The target was a GAF domain-containing protein from Alteromonadales.

Target sequence: MMNLAINEAALATALKQGNTKAYFIALQEELSRHFTIKLLTFSEVDMTALKAKRLYSSNEGSYSIGGLKPIEQNAWTARVIEQQQVFVAHQHSELAKVFFDHALIAELGLGSVINWPVVMHSKVIGTVNMLAEDGAYLHSDLQPLEQLLPWLAIAFLSNSTCKE

Starting nanobody, numbered sequentially along the chain: QVQLVESGGALVQPGGSLRLSCAASGFSISDYAMRWYRQAPGKEREWVAGMDGEGDRISYEDSVKGRFTISRDDARNTVYLQMNSLKPEDTAVYYCNVGYKREYWGQGTQVTVSS

Folding the sequences together gives this model.
């Protein structure tokens, strides 16, 4: 009743096409079956180099791909990267305390976020970042993100900046 | 029309200093995060320094901490990057960046550190 099954056939089809963007789009479509999403990004995390890079954005005009960024030591990275725990914020005032670009987020009509760490071999390899209006995630079931782990890991492994 | 124009890039000797400027037009920088990136030949563009709209949260890439200082002058609508103790590895094109309704970049200014 409440949880849709993961559409593995659609994901497998997108994976076979060999098109990186098509696979990210298929993941976006699957995530959108389970969550309200107005902005989606996938960011690679390299714990060896201590760098992050955006690999996919559903709005490249506002959030372009690329650009290596250091993994800073702050409350957000302590929670998401080090403790490997989801970060959820439900209103713009919470976002403003965490994100440099909160003014842009507000201009886009966004007020809530889920930052989901994708963990492989006890390390975060990337994050799935979903944003929507205030309150959109108050009652969200995060189980679909857990179930998507193998498919999310494939996205980051296939697009890794560093092959080591 | 939103525009960012970097200036101040030059050829300098190791250990020298430069001050880069990013003049913004078409919007007020006072409420928006401003960032500096750089890109060396053959490398990915990398984040160097950032400052939120209030000027309260400032962050630096590890290799420039203690040498580079980002600042802003809201009255002049300009962001600065003071670069001290310059090293050959700081050689790059430096770009200013803002998110105002969408993302904007300047054309960049070349910094070359060589003897």
């Amino acid at each position: 009743m409440m949880n849709l099954a993961i559409n593995e056939a659609a994901l497998a089809t997108a994976l076979k096409q060999g098109n990186t963007k098509a696979y990210f789009i298929a993941l976006q479509e699957e995530l959108s079956r389970h969550f309200t999403i107005k902005l989606l990004t996938f960011s690679e995390v390299d714990m060896t180099a201590l760098k992050a890079k955006r690999l996919y954005s559903s709005n490249e005009g506002s959030y372009s791909i690329g650009g290596l960024k250091p993994i800073e030591q702050n409350a957000w990275t302590a929670r998401v990267i080090e403790q490997q725990q989801v970060f959820v914020a439900h209103q713009h005032s919470e976002l403003a305390k965490v994100f440099f670009d909160h003014a842009l987020i507000a201009e886009l009509g966004l007020g809530s976020v889920i930052n989901w760490p994708v963990v492989m071999h006890s390390k975060v390899i990337g994050t799935v970042n979903m944003l929507a209006e205030d309150g959109a995630y108050l009652h969200s079931d995060l189980q679909p993100l857990e179930q998507l782990l193998p498919w999310l890991a494939i996205a980051f492994l296939s697009n890794s900046t560093c092959k080591e | 029309q939103v525009q960012l124009v970097e200036s101040g890039g030059a050829l300098v000797q190791p250990g020298g200093s430069l001050r880069l400027s990013c003049a913004a037009s078409g919007f007020s920088i006072s409420d928006y995060a401003m960032r500096w990136y750089r890109q060396a030949p053959g490398k990915e563009r990398e984040w160097v320094a950032g400052m939120d709209g209030e000027g309260d949260r400032i962050s630096y890439e590890d290799s420039v901490k203690g040498r580079f200082t980002i600042s802003r002058d809201d009255a002049r609508n300009t962001v600065y990057l003071q670069m001290n103790s310059l090293k050959p590895e700081d050689t790059a094109v430096y770009y200013c960046n803002v998110g105002y309704k969408r993302e904007y970049w300047g054309q960049g200014t070349q910094v070359t550190v060589s003897s």

Every structure and outcome described here is a computational prediction, and none was checked in the laboratory.

## Step 1: D52R

The CDR2 substitution D52R increased predicted affinity. The original aspartate had only grazed target F100. Arginine lay against that aromatic ring and reached the backbone of target A96 and F99, a suitable job for a long side chain tipped with hydrogen-bond donors. Nearby, binder R57 shifted its hydrogen bonding from the backbone of target A96 and K97 to that of V98. D52R became part of the parent sequence, the best design so far and the basis for the next step.

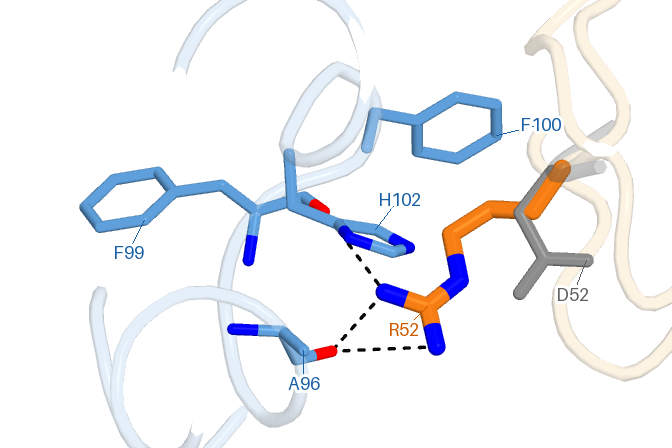
D52R beside target A96, F99, F100 and H102, with the old side chain in gray, the new one in orange and target residues in blue. Throughout, dashed lines are the polar contacts of just the one model drawn; only those that persist from model to model count as bonds in the text.

## Step 2: M51D

With M51D, also in CDR2, the design underperformed the parent sequence in silico. Neither side chain did more than brush target F100, but binder W47 lost its packing against that ring, and binder E54 lost a hydrogen bond to target H102. Replacing a hydrophobic residue with a charged one may have unsettled the support for the loop.

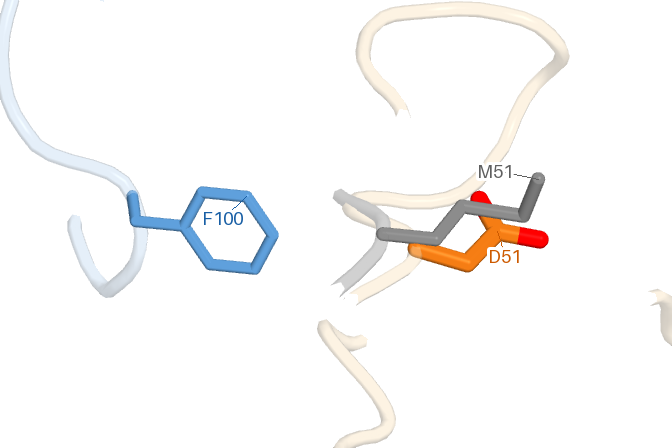
M51D near target F100.

## Step 3: R57Y

Predicted affinity decreased sharply with R57Y. This CDR2 arginine had rested against target F100 while hydrogen bonding to the backbone of target V98. Tyrosine lost the bond and hardly met the ring. An aromatic partner for phenylalanine can look attractive, but this site apparently depended on arginine's reach and flexibility.

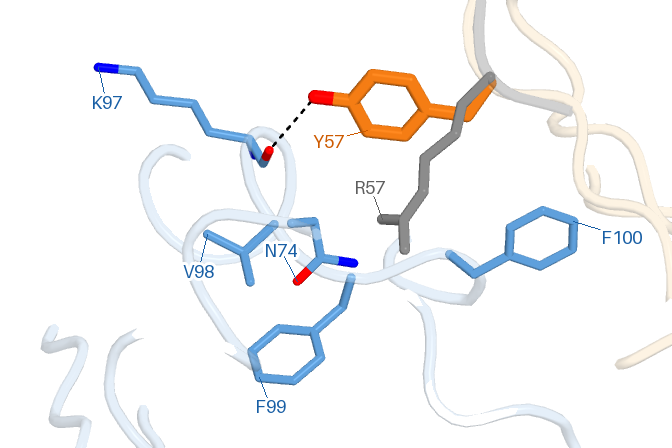
R57Y with target N74, K97, V98, F99 and F100.

## Step 4: Y100L

In CDR3, Y100L lowered predicted affinity. Tyrosine and leucine both made only glancing contact with target L104 and E107, so the aliphatic side chain added no packing. The backbone of neighboring binder K101 switched its hydrogen bond from target E107 to S62, suggesting that the tyrosine had helped position the loop.

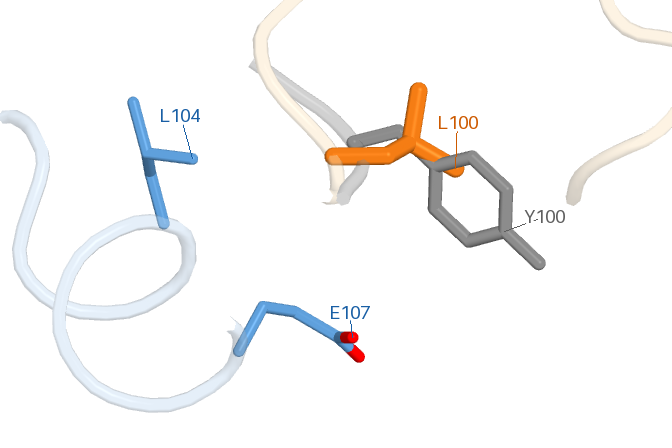
Y100L beside target L104 and E107.

## Step 5: E103D

The CDR3 variant E103D underperformed in silico. Aspartate preserved the backbone pairing with target G61, the packing against S62 and a hydrogen bond to S64, but lost glutamate's bond to the S64 backbone. New packing against S64 and a bond from the binder K101 backbone to target S62 did not compensate. Since the charge was unchanged, glutamate's extra length probably mattered.

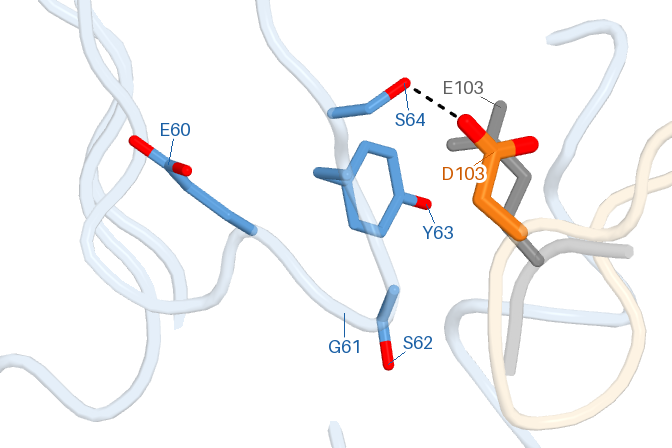
E103D alongside target residues E60 to S64.

## Step 6: R52N+E54D+G99L

Combining R52N+E54D+G99L caused a large decrease in predicted affinity. In the parent sequence, R52 had engaged target A96, F99 and F100, E54 had hydrogen bonded to target H102, and G99 in CDR3 had skimmed target L104. The variant could not be placed reliably on the target, so its contacts were unknown. Shorter CDR2 side chains, added bulk in CDR3, or both could have been responsible.

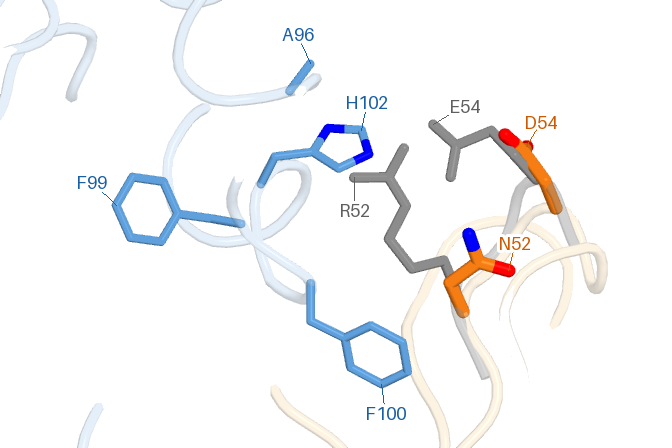
R52N and E54D with target A96, F99, F100 and H102.

## Step 7: Y32L+G50N+S59R

Y32L+G50N+S59R underperformed the parent sequence by a wide margin in silico. It removed a CDR1 tyrosine that had contacted target A103 and E107, added a side chain to CDR2 near target F100, and replaced the serine bonded to target E72. Arginine might seem a natural partner for that glutamate, but no trustworthy binding arrangement emerged, and the effects of the substitutions could not be separated.

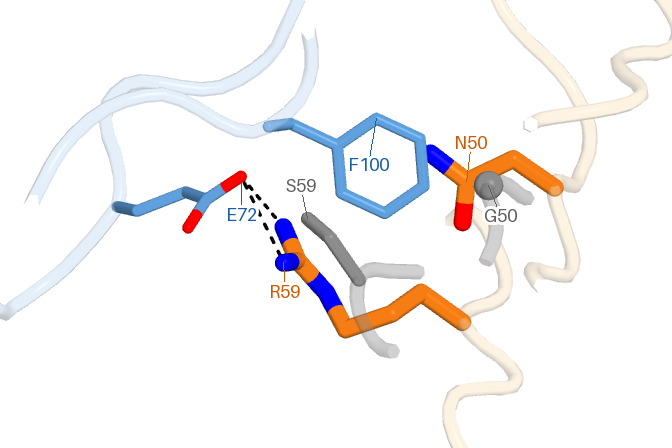
S59R and G50N with target E72 and F100.

## Step 8: E54Y

On its own, E54Y greatly decreased predicted affinity. The CDR2 glutamate had hydrogen bonded to target H102, whereas the tyrosine variant had no dependable modelled position. A carboxylate is a good acceptor for a histidine NH group, and a bulky neutral ring may have been unable to fill that role.

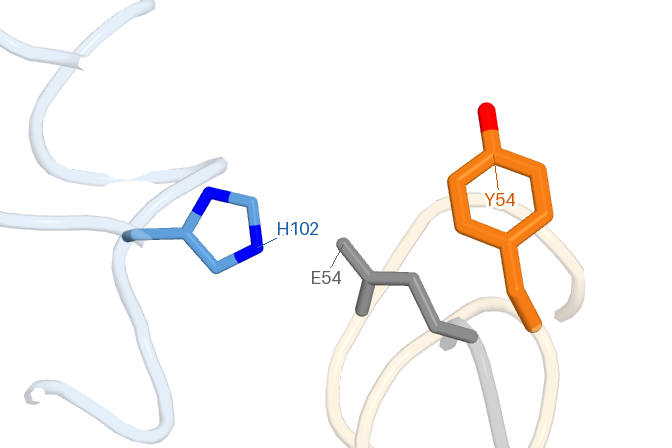
E54Y near target H102, with the variant laid onto the pose of the parent sequence.

## Step 9: G50A

G50A strongly underperformed in silico. The CDR2 glycine had been in marginal contact with target F100, and adding just a methyl group left the modelled complex uncertain. Glycine may have provided room for the target ring or allowed a backbone shape that alanine disfavored.

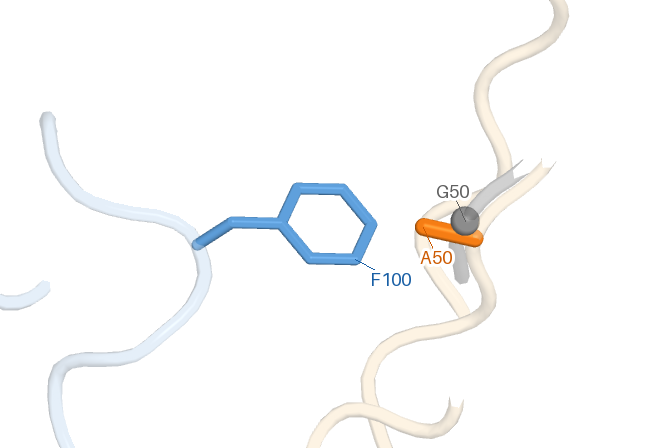
G50A next to target F100.

## Step 10: R52I

Predicted affinity fell steeply with R52I. Isoleucine still leaned against target F100, but its hydrocarbon side chain could not reproduce arginine's hydrogen bonds to the backbone of target A96 and F99. Binder W47 also lost its packing with target F100, and binder E54 its bond to target H102. In this background, hydrophobic contact at position 52 seemed insufficient.

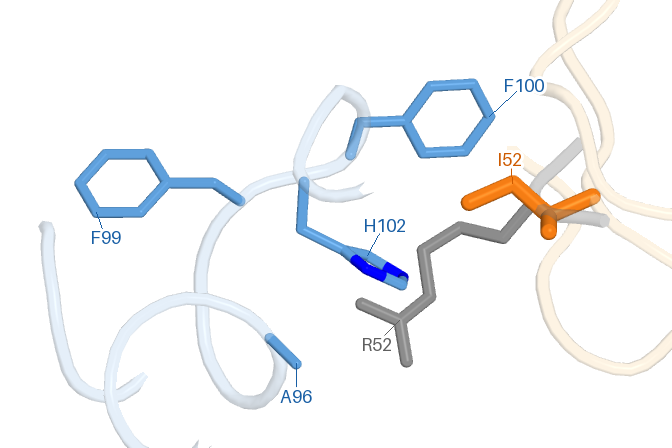
R52I with target A96, F99, F100 and H102.

## Step 11: G50F

The G50F variant fell far behind the parent sequence in silico. Where glycine had lightly touched target F100, phenylalanine might in principle have stacked against it, yet no credible complex was obtained. As with alanine, a lack of space or a backbone requirement for glycine was a plausible explanation.

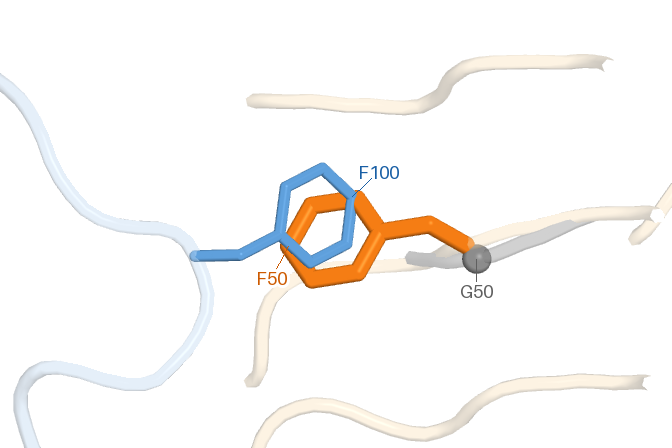
G50F near target F100, with the variant superimposed on the pose of the parent sequence.

## Step 12: Y32H

In CDR1, Y32H outperformed the parent sequence in silico. Histidine retained tyrosine's hydrogen bond and packing with target E107, although it no longer rested against target A103. A compact polar ring that can carry positive charge may suit the neighboring glutamate, but the contacts alone did not explain the gain. Y32H was carried forward with D52R.

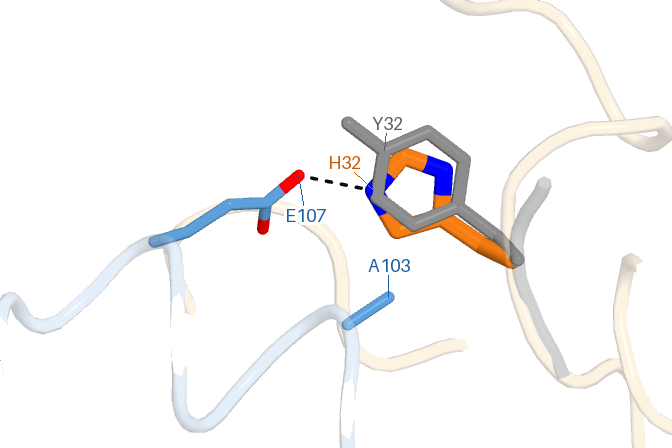
Y32H beside target A103 and E107.

## Step 13: G50S+R52T+R102I

A large drop in predicted affinity followed G50S+R52T+R102I. Binder S50 and T52 both sat against target F100, and I102 in CDR3 met target G61 more closely than arginine had. However, R52's bonds to the target backbone and its packing with target H102 disappeared. Binder R57 gained bonds to the backbone of target A96 and K97 but lost a salt bridge to target E72, while binder W47 lost its packing with target F100. Given G50A and G50F, replacing the glycine was a reasonable suspect, though this step did not isolate it.

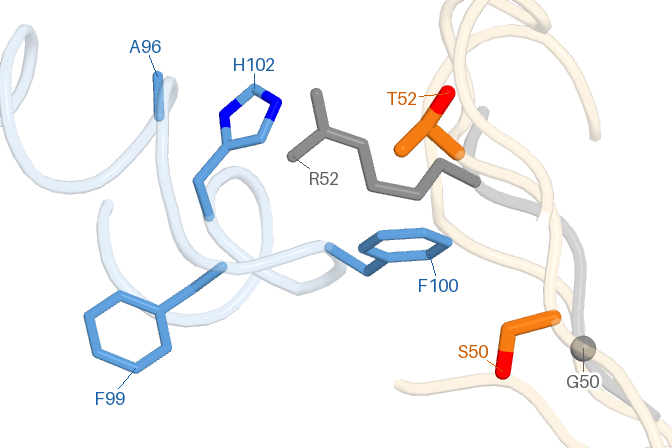
R52T and G50S with target A96, F99, F100 and H102.

## Step 14: G99D

G99D, in CDR3, underperformed badly in silico. Glycine had only skirted target L104 and E107. Aspartate pressed against L104, while binder H32 lost its packing with E107. The closer contact was probably a poor trade, since it put a negative charge beside a hydrophobic side chain and near another acid.

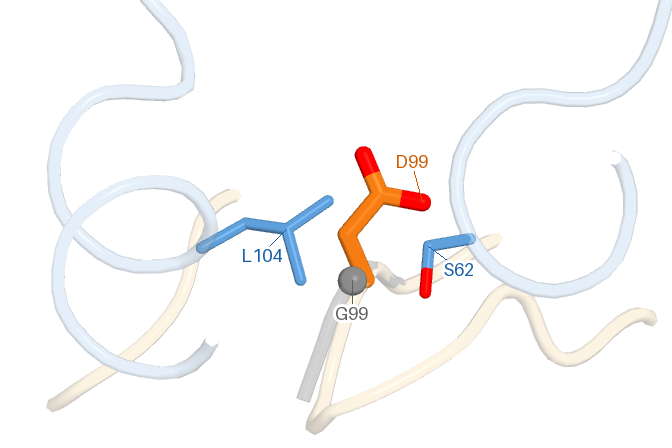
G99D with target S62 and L104.

## Step 15: A33V

The CDR1 substitution A33V markedly decreased predicted affinity. Valine contacted target F100 as alanine had, but packing was lost between binder W47 and that ring, and between binder H32 and target E107. The binder K101 backbone gained a bond to target S62. These scattered changes suggested that the branched side chain was too large to fit without shifting the interface.

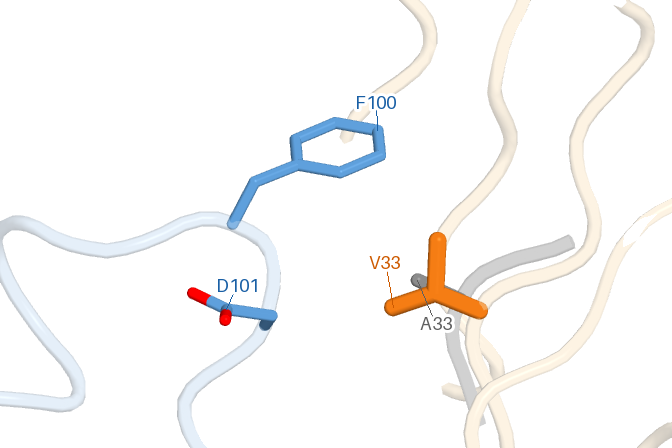
A33V beside target F100 and D101.

## Step 16: M34V+R35Y+R52T

Together, M34V+R35Y+R52T increased predicted affinity. In CDR1, position 34 made no lasting target contact with either side chain. R35 had scarcely reached target F100 and D101, whereas Y35 settled against F100, plausibly giving it a better aromatic partner. T52 kept contact with that ring but gave up arginine's bonds to the backbone of target A96 and F99 and its packing with H102.

Binder R57 returned to the backbone of target A96 and K97, releasing V98 and E72. Binder H32 gained packing with target A103, and binder W47 lost its packing with target F100. R52T had also appeared in step 13, with a similar R57 rearrangement and the opposite outcome, so the accompanying substitutions evidently mattered. None could be credited individually, and all three entered the parent sequence.

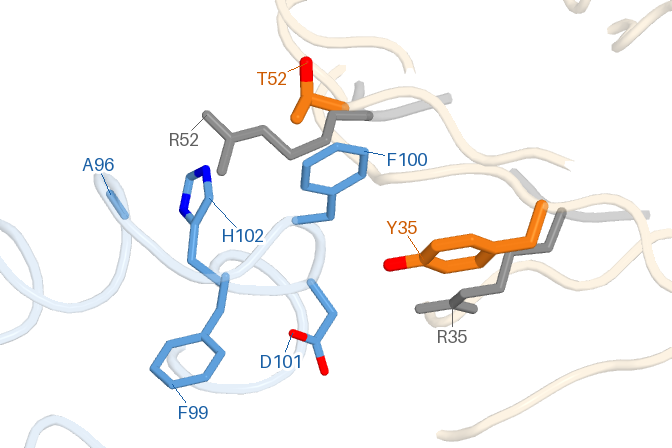
R52T and R35Y with target A96, F99, F100, D101 and H102.

## Step 17: G99S

G99S underperformed the new parent sequence in silico. Serine made closer contact with target L104 than glycine had, and the binder K101 backbone gained a bond to target S62, but binder H32 lost its packing with target A103. Both serine and aspartate therefore disturbed H32, hinting that even a small polar side chain fitted poorly here.

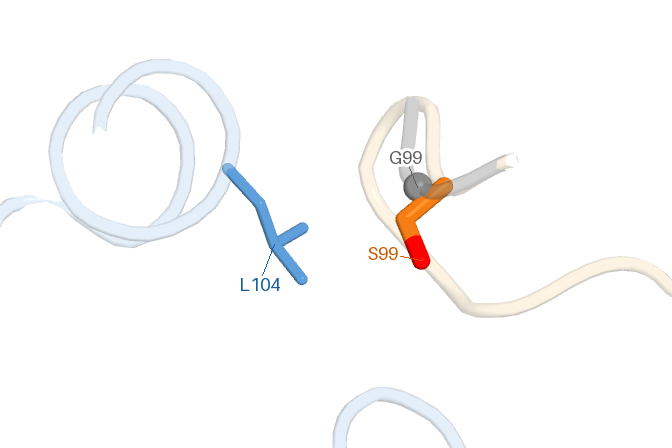
G99S next to target L104.

## Step 18: K101P

With K101P in CDR3, predicted affinity decreased substantially. The lysine's backbone had hydrogen bonded to target E107. Proline's backbone bonded to target S62 instead, and binder E46 gained contact with target L68. Proline lacks a backbone NH and restricts loop geometry, either of which could have cost the E107 interaction.

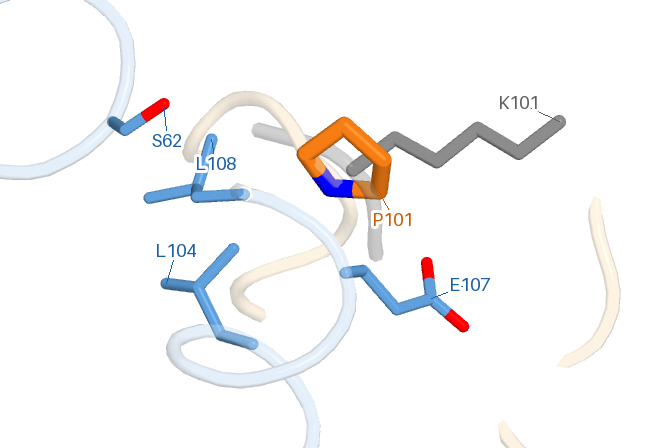
K101P with target S62, L104, E107 and L108.

## The final design and what the target favored

The best design came from step 16 and far outperformed the starting nanobody in silico, with a confidently modelled interface. Relative to the start, it carried Y32H+M34V+R35Y+D52T.

Final sequence: QVQLVESGGALVQPGGSLRLSCAASGFSISDHAVYWYRQAPGKEREWVAGMTGEGDRISYEDSVKGRFTISRDDARNTVYLQMNSLKPEDTAVYYCNVGYKREYWGQGTQVTVSS

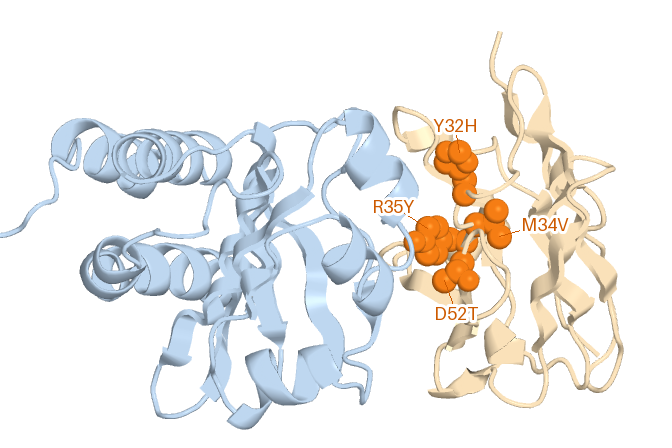
The final complex, with the target in pale blue, the binder in pale orange and the side chains that differ from the start as orange spheres.

The predictions favored a close fit around target F100, formed by binder A33, Y35, T52, R57 and S59. This called for a small side chain at 33, glycine at nearby 50, and arginine at 57 to reach the target backbone. Position 52 depended on context: arginine outperformed aspartate and isoleucine, while threonine was favored in combination with V34 and Y35.

Around that center, the preferred design used polar partners: binder H32 and the K101 backbone for target E107, binder E54 for target H102, binder S59 for target E72, and a full-length glutamate at binder 103 for the target G61 to S64 loop. The framework also took part, although it was never varied. Binder E44 and E61 formed salt bridges with target K53 and K51, respectively, and the backbones of binder R45 and W47 paired with target L68.

The predictions argued against adding side chains at binder G50 or G99, enlarging A33, placing an acid at 51, using tyrosine at 54 or 57, exchanging Y100 for leucine, shortening E103, or putting proline at 101. They favored preserving space and hydrogen-bond geometry, even at positions that hardly contacted the target.